# Editing a nanobody against a DUF971 domain-containing protein

The target was a DUF971 domain-containing protein from Dadabacteria bacterium.

Target sequence: MSVDIIKFELLNKNVLSILWSDSHLSYILTKDLRNSCPCATCRTAKKGFKKSLPILPSESYNIINSERVGKYALQFKWEDGHRTGIFSYVLLKKLCTCIECQN

Starting nanobody, numbered sequentially along the chain: QVQLQESGGGLVQPGGSLRLSCAASGSISSFAEIGWYRQAPGKQRELVAAIVDGRIIIYADSVKGRFTISRDNAKNTVYLQMNSLKPEDTAVYYCTARYRRGPPEYWGQGTQVTVSS

Backbone model:
Amino acid sequence: MSVDIIKFELLNKNVLSILWSDSHLSYILTKDLRNSCPCATCRTAKKGFKKSLPILPSESYNIINSERVGKYALQFKWEDGHRTGIFSYVLLKKLCTCIECQN
Amino acid sequence: QVQLQESGGGLVQPGGSLRLSCAASGSISSFAEIGWYRQAPGKQRELVAAIVDGRIIIYADSVKGRFTISRDNAKNTVYLQMNSLKPEDTAVYYCTARYRRGPPEYWGQGTQVTVSS
């Protein structure tokens, strides 16, 4: 059975919370979310910096809008205008900060 | 069922300081989130500061640099040091907590903070 998002919200500009249908409560740093953006442009940029992480302006890490994509993902609009990444529920679960999810 | 008890609120002049305390009836190290929300009359409840997963510290933009959240795990107590207080900080301040596994979220009774000349 796949899990669904019951509720998601920004606690502030830097942390997204997600309540999953299995009652797990995930917190995700928006910096980690942006650094994991799966769109082609972001993947190409990261190939050039594989030995070191890129440093982006603070606007690149601030989410100004978020919405569901079907029953399988979220899409975010970032303060720098970026909005092409589709973050699957699998990816979102991997970005959870809790010790169980990090292991 | 955990109980949360706030203390330390009061009346203070602009520019002043207060320290809020939140005593929990159980271990605070087991919470996924513990922190402070506030609600002014007629306004929506808003996050002030929180500790997430025991290590990630969050502040609302409006309080960054003026407020500091901290905790004492041995005393099961979370603190909010509020410096450089402004009239817009006037609100009821609630201690809140959430476990890793979903509802319910826990709330204290609240403590009034009033910043007025």

All structures and binding effects described here came from computational prediction, not from laboratory measurement.

## D53N, Y99R and R100I

Computed binding went up with D53N in CDR2 and Y99R and R100I in CDR3. Binder N53 kept the aspartate's hydrogen bond to target T97 and its contact with C98, and now also rested against T97. Position 99 only grazed target L25 with either side chain.

Binder I100 gave up the arginine's contact with target H24 and one hydrogen bond to L25, but kept the backbone-to-backbone bond with L25 and lay against C98 and E100. Uncharged side chains may be easier to bury around target C98, although no edit was tested alone. All three entered the working design.

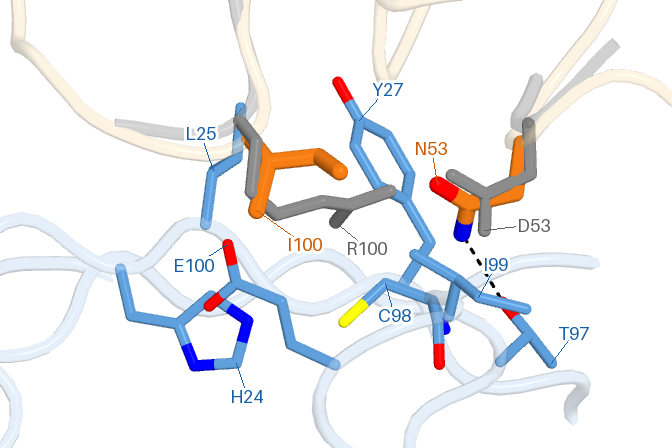
R100I and D53N, with old side chains in gray, new ones in orange and target residues, including L25, T97, C98 and E100, in blue. Each close-up shows one of several predicted models, with close polar atoms joined by dashes; only those that persist from model to model count as bonds in the text.

## R98Q

R98Q in CDR3 scored far below the working design. The binder's arginine had lain against target L25, and with glutamine the complex could not be reliably modelled. Arginine's long aliphatic stem or its charge may help seat the loop, but that one contact does not fully explain so large a loss. R98 stayed.

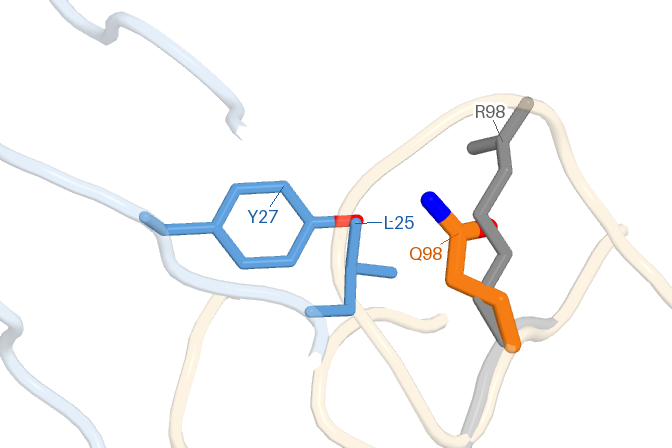
R98Q near target L25 and Y27, with the variant laid onto the earlier design's pose.

## I56L, Y59F and I100F

The calculation strongly disfavored I56L and Y59F in CDR2 combined with I100F in CDR3. Before the edits, binder I56 touched target L29 and T97, Y59 bonded to N12 through its backbone, and I100 met L25, C98 and E100. The variant had no trustworthy binding arrangement, so the loss could not be traced to any one of these sites. None of the edits was kept.

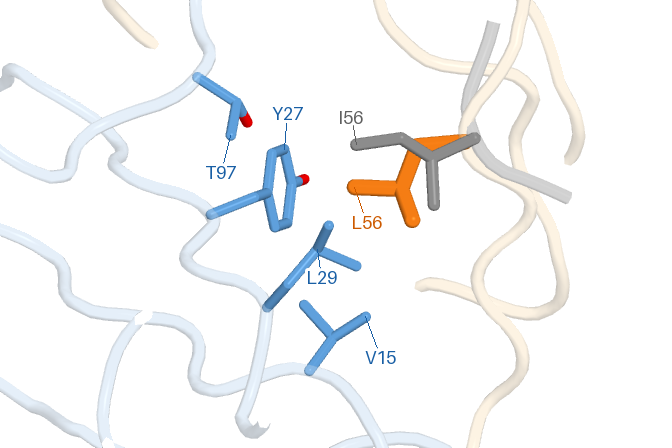
I56L beside target V15, Y27, L29 and T97.

## S29A and E33R

With S29A and E33R in CDR1, the design scored above the working design. Binder position 29 made no lasting target contact as either residue. E33 had touched and hydrogen-bonded to target Y27, and R33 did both while also reaching L11.

Arginine can lay its long stem along a hydrophobic surface and still offer a polar tip, which plausibly suited this leucine and tyrosine pair. That makes E33R the likelier contributor, though it was not isolated. Both edits were carried forward.

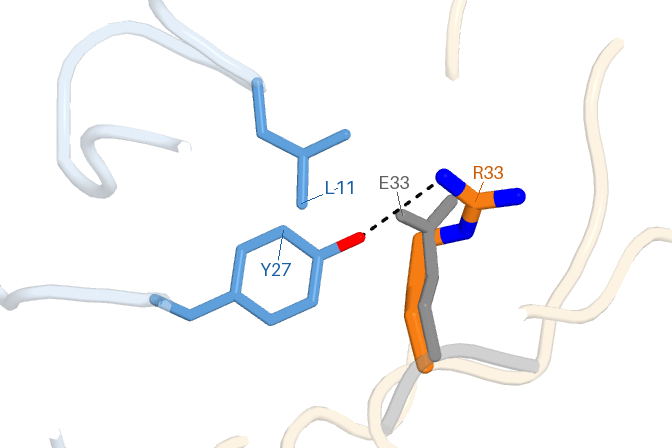
E33R next to target L11 and Y27.

## R98K, R99Y and I100Y

Three neighboring CDR3 edits, R98K, R99Y and I100Y, sent computed binding sharply down. Binder K98 still met target L25, and Y99 brushed it as the arginine had. Y100 preserved the backbone bond to L25 and the C98 contact but lost target E100.

CDR2 suffered too, as binder N53 lost target C98 and binder I56 lost T97. A bulky ring at 100 may have disturbed the fit of both loops, but the other edits could also have mattered. The working design was unchanged.

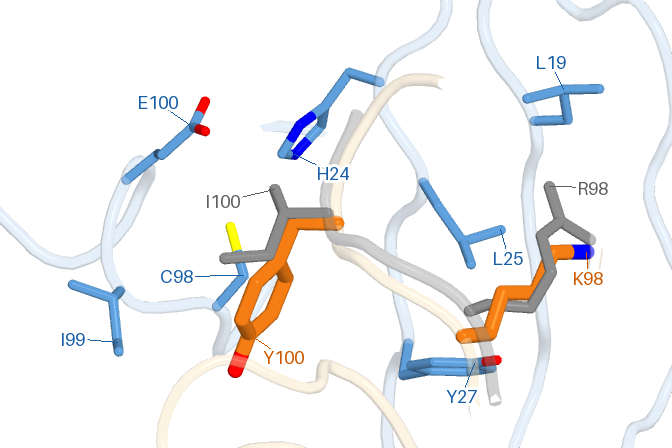
I100Y and R98K with target residues including H24, L25, C98 and E100.

## F31L, I58V and I100Q

F31L in CDR1, I58V in CDR2 and I100Q in CDR3 together scored about level with the working design. Binder position 31 had no persistent target contact either way. I58 had touched target L11, N12 and V15, while the shorter V58 met only N12. The backbone bond from binder Y59 to N12, which had lapsed in the working design, returned.

Binder Q100 traded target E100 for H24, kept C98 and added a second hydrogen bond to the L25 backbone, much like the original arginine. Gains and losses may have cancelled, and the edits were not adopted.

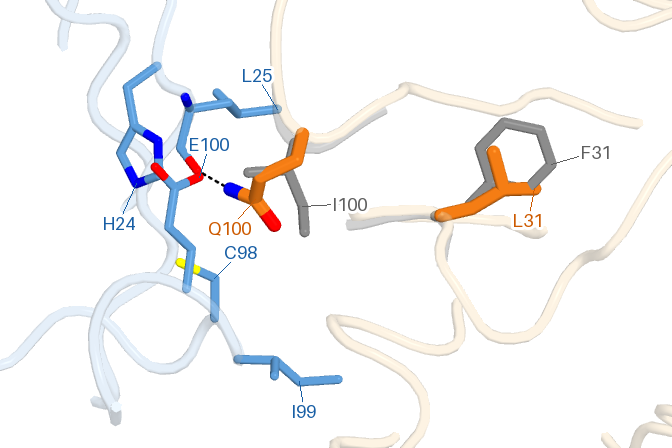
I100Q and F31L, with target H24, L25, C98, I99 and E100 drawn.

## I58A

The calculation favored the single CDR2 edit I58A. Where isoleucine had pressed against target L11, N12 and V15, alanine only skimmed them. Meanwhile, binder Y59 regained its backbone bond to N12, and framework residue D61 came to rest against target K13.

The branched side chain may have been holding this stretch of the nanobody slightly away from the target loop. If so, giving up direct contact let the neighbors fit better. A58 joined the working design.

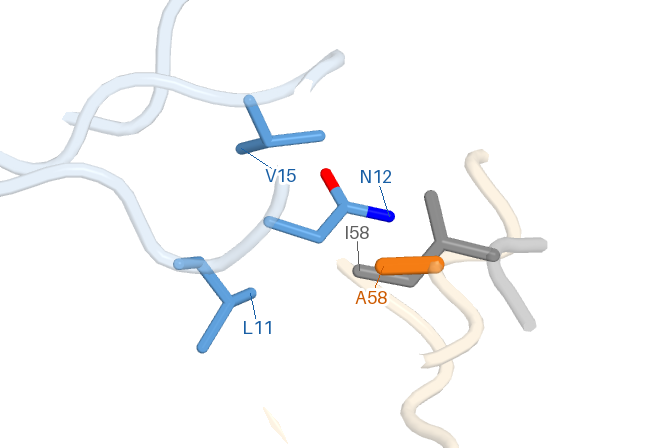
I58A facing target L11, N12 and V15.

## A29S, A58V and I100Y

Computed binding dropped steeply with A29S in CDR1, A58V in CDR2 and I100Y in CDR3. Binder position 29 remained away from the interface. V58 leaned on target N12, and binder D61 lost its close fit against K13, consistent with extra bulk at 58 undoing the previous gain.

Binder Y100 again held target L25 and C98 while losing E100. Either it or the valine could have accounted for much of the drop, and all three edits were discarded.

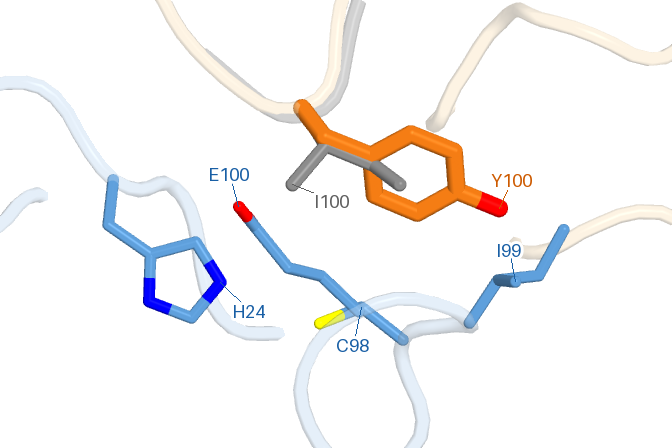
I100Y beside target H24, C98, I99 and E100.

## G54N

G54N in CDR2 left computed binding essentially unchanged. Neither glycine nor asparagine made a stable target contact, so the added amide had no evident partner, and the loop appeared to tolerate it. The working design kept G54.

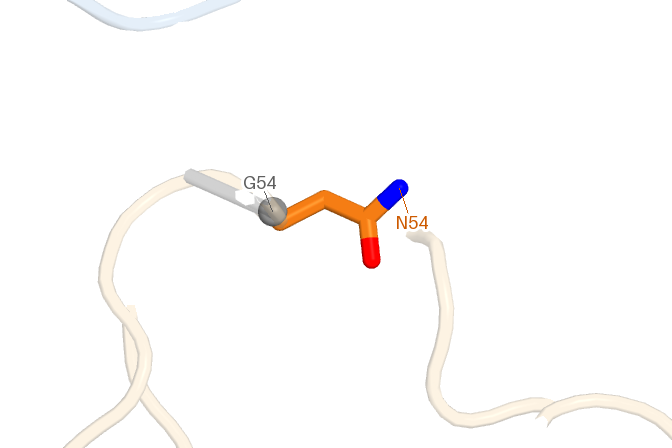
G54N, with no target residue close enough to be drawn.

## N53S, R98L and I100Y

The design carrying N53S in CDR2 with R98L and I100Y in CDR3 scored far below the working design. Binder S53 still hydrogen-bonded to target T97 but no longer reached C98. L98 maintained the contact with target L25, and Y100 once more lost target E100. In CDR1, binder R33 lost its hydrogen bond to Y27.

Tyrosine at 100 had now accompanied three large losses, which suggests a poor fit, although it always came with other edits. Nothing was carried forward.

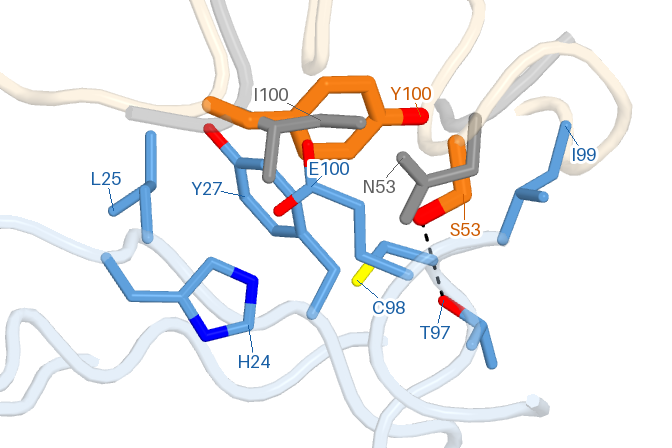
I100Y and N53S with target residues including L25, T97, C98 and E100.

## I56L

On its own, I56L in CDR2 brought computed binding down. Leucine touched target L29 and T97 just as isoleucine had, so the contacts did not explain the result. The two isomers branch at different carbons, and isoleucine's shape may suit this surface better. I56 was retained.

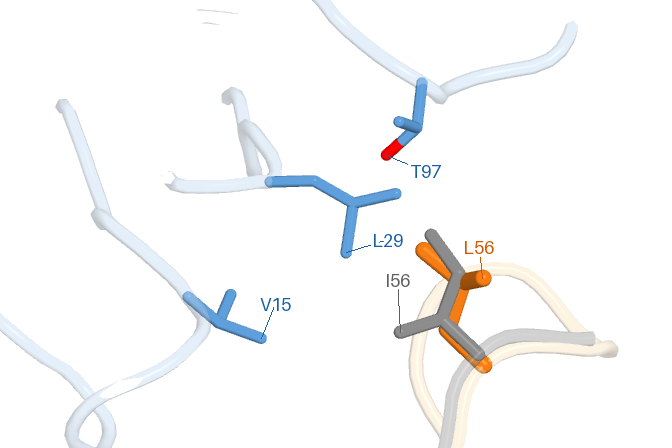
I56L against target V15, L29 and T97.

## V52I, R99S and R101M

V52I in CDR2, with R99S and R101M in CDR3, was heavily disfavored by the calculation. Binder I52 added target L11 and V15 to the valine's contact with Y27, and position 99 still only grazed L25.

Binder R101 had formed salt bridges with target D22 and E100 while lying against H24 and E100. Methionine touched S23 and H24 but could form neither bridge, and binder I100 also shifted from target E100 to H24. Losing the positive charge between two acidic residues was the most plausible cause, though not a proven one. The working design stood.

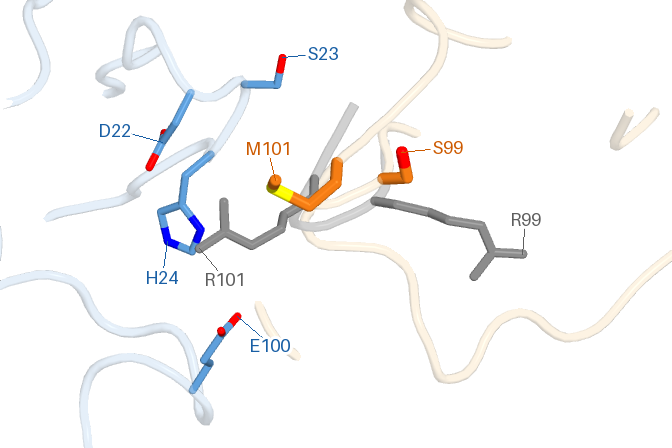
R101M and R99S, with target D22, S23, H24 and E100 drawn.

## R55K and R101N

Pairing R55K in CDR2 with R101N in CDR3 made computed binding fall a long way. The variant could not be placed on the target with any certainty. Binder R55 had only brushed target T97 and Q102, and lysine preserves its charge. Asparagine at 101 is short and neutral, unable to replace the salt bridges to target D22 and E100, so it was the stronger suspect. Both arginines stayed.

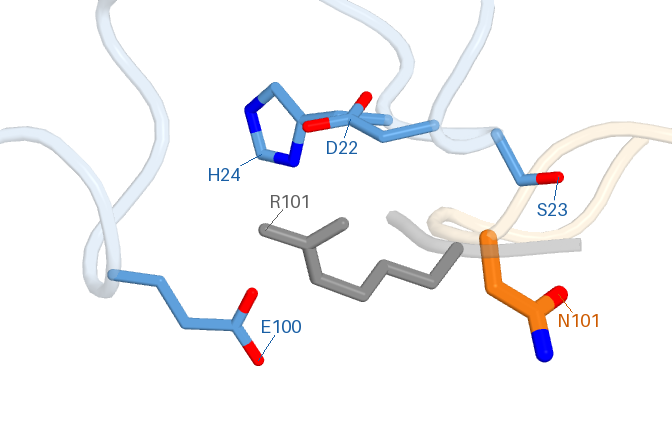
R101N near target D22, S23, H24 and E100.

## V52I, I56M and Y59K

The CDR2 edits V52I, I56M and Y59K scored far below the working design. This time binder I52 touched only target Y27, as valine had. M56 kept T97 but lost L29, and the backbone bond at binder position 59 moved from target N12 to N14. Binder R33 also lost target L11.

These changes suggested a shifted pose with poorer hydrophobic contact, without showing which edit caused it. None was kept.

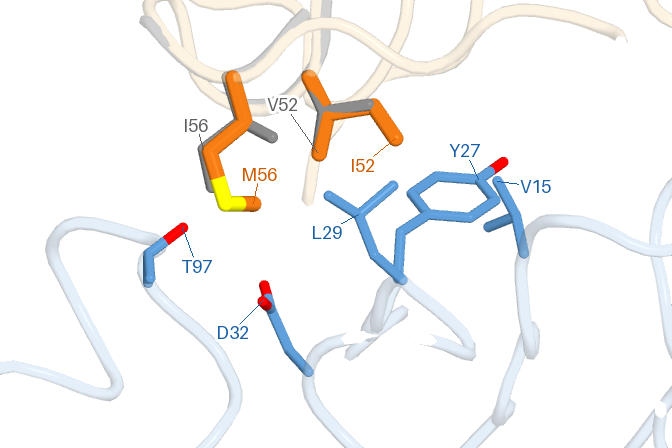
I56M and V52I near target V15, Y27, L29 and T97, with the old binder laid onto the new pose.

## R55S

R55S in CDR2 was neither favored nor disfavored by the calculation. The binder's faint contacts with target T97 and Q102 disappeared at no apparent cost. This tolerance pointed further toward R101N as the damaging half of the earlier pair with R55K. The working design kept R55.

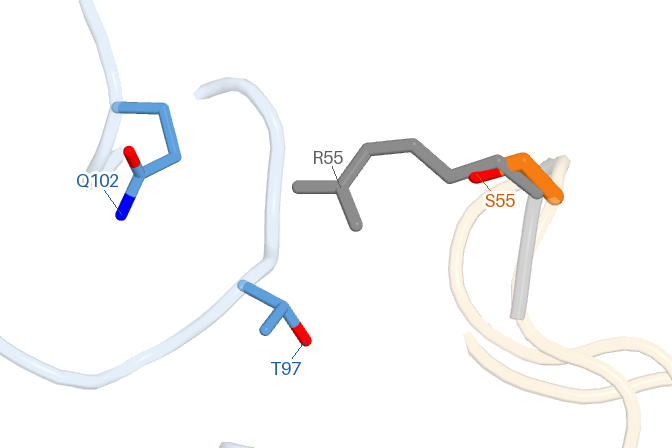
R55S near target T97 and Q102.

## Y59F and R101S

Computed binding went far down with Y59F in CDR2 and R101S in CDR3. No dependable model of the complex emerged. Binder Y59 had bonded to target N12 through its backbone, which phenylalanine could in principle still do, whereas serine could not reproduce R101's salt bridges to target D22 and E100. That implicated R101S, although Y59F had also appeared in an earlier large loss. Both edits were dropped.

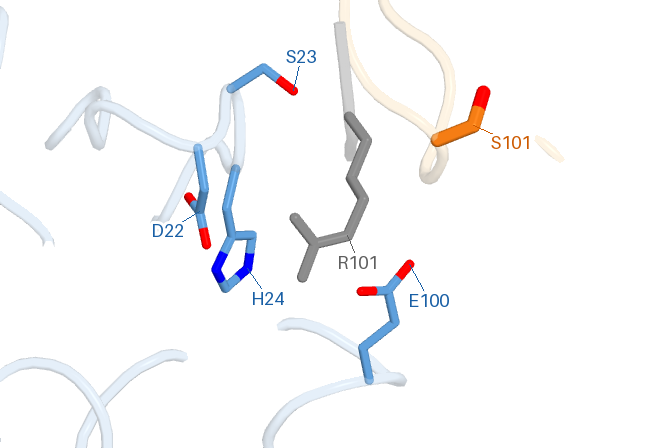
R101S near target D22, S23, H24 and E100, with the variant laid onto the earlier design's pose.

## A58G, R101L and G102Q

The calculation strongly disfavored A58G in CDR2 together with R101L and G102Q in CDR3. The binding mode was too uncertain to read new contacts from. Glycine removed the methyl group that had skimmed target L11, N12 and V15, and leucine removed the charge facing target D22 and E100. Binder G102 had shared a backbone hydrogen bond with target S23, and glutamine may have restricted the loop shape needed for it. The effects could not be separated, and the edits were not adopted.

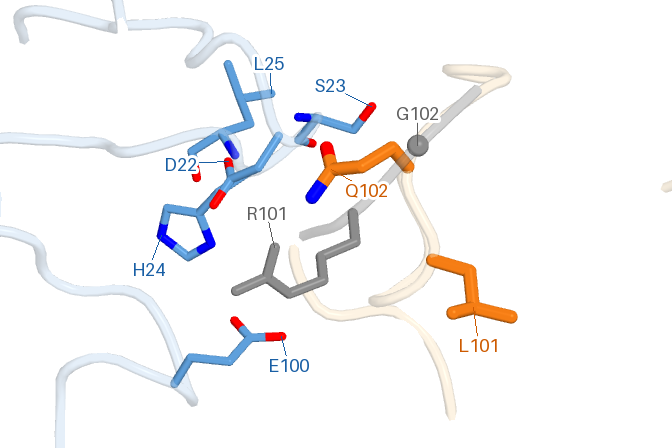
R101L and G102Q beside target D22, S23, H24, L25 and E100.

## The final design and what the target wants

The best design overall was the one reached with I58A, carrying S29A, E33R, D53N, I58A, Y99R and R100I. It scored far above the starting nanobody, and its predicted interface was moderately confident.

Final sequence: QVQLQESGGGLVQPGGSLRLSCAASGSIASFARIGWYRQAPGKQRELVAAIVNGRIIAYADSVKGRFTISRDNAKNTVYLQMNSLKPEDTAVYYCTARRIRGPPEYWGQGTQVTVSS

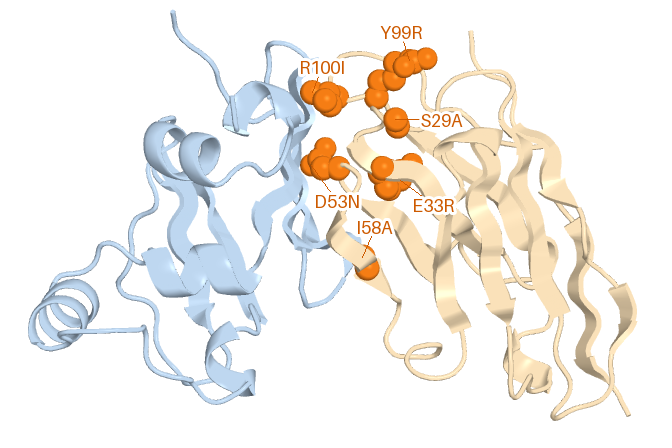
The whole final complex, with the target in pale blue, the binder in pale orange and side chains that differ from the start as orange spheres.

In CDR3, the predictions favored arginine at 98 against target L25, and arginine at 101 bridging target D22 and E100. Backbone bonds from binder 100 and 102 to target L25 and S23 held the loop alongside the target. Isoleucine suited position 100, and glutamine appeared tolerable.

Around target L11 and Y27, the favored design placed binder R33, supported by A32 and V52 on Y27 and framework L47 on L11. It used a neutral hydrogen-bonding asparagine at 53 for target T97 and C98, and isoleucine at 56 for L29 and T97. A small alanine at 58 seemed to leave room for binder Y59 and D61 to engage target N12 and K13, the latter through a salt bridge. Binder positions 54 and 55 each tolerated a substitution.

The clearest edits to avoid, according to the predictions, were R98Q and, less severely, I56L, since each was tested alone. Aromatic rings at 100 and any loss of arginine at 101 also consistently accompanied large drops in computed binding, though always alongside other edits.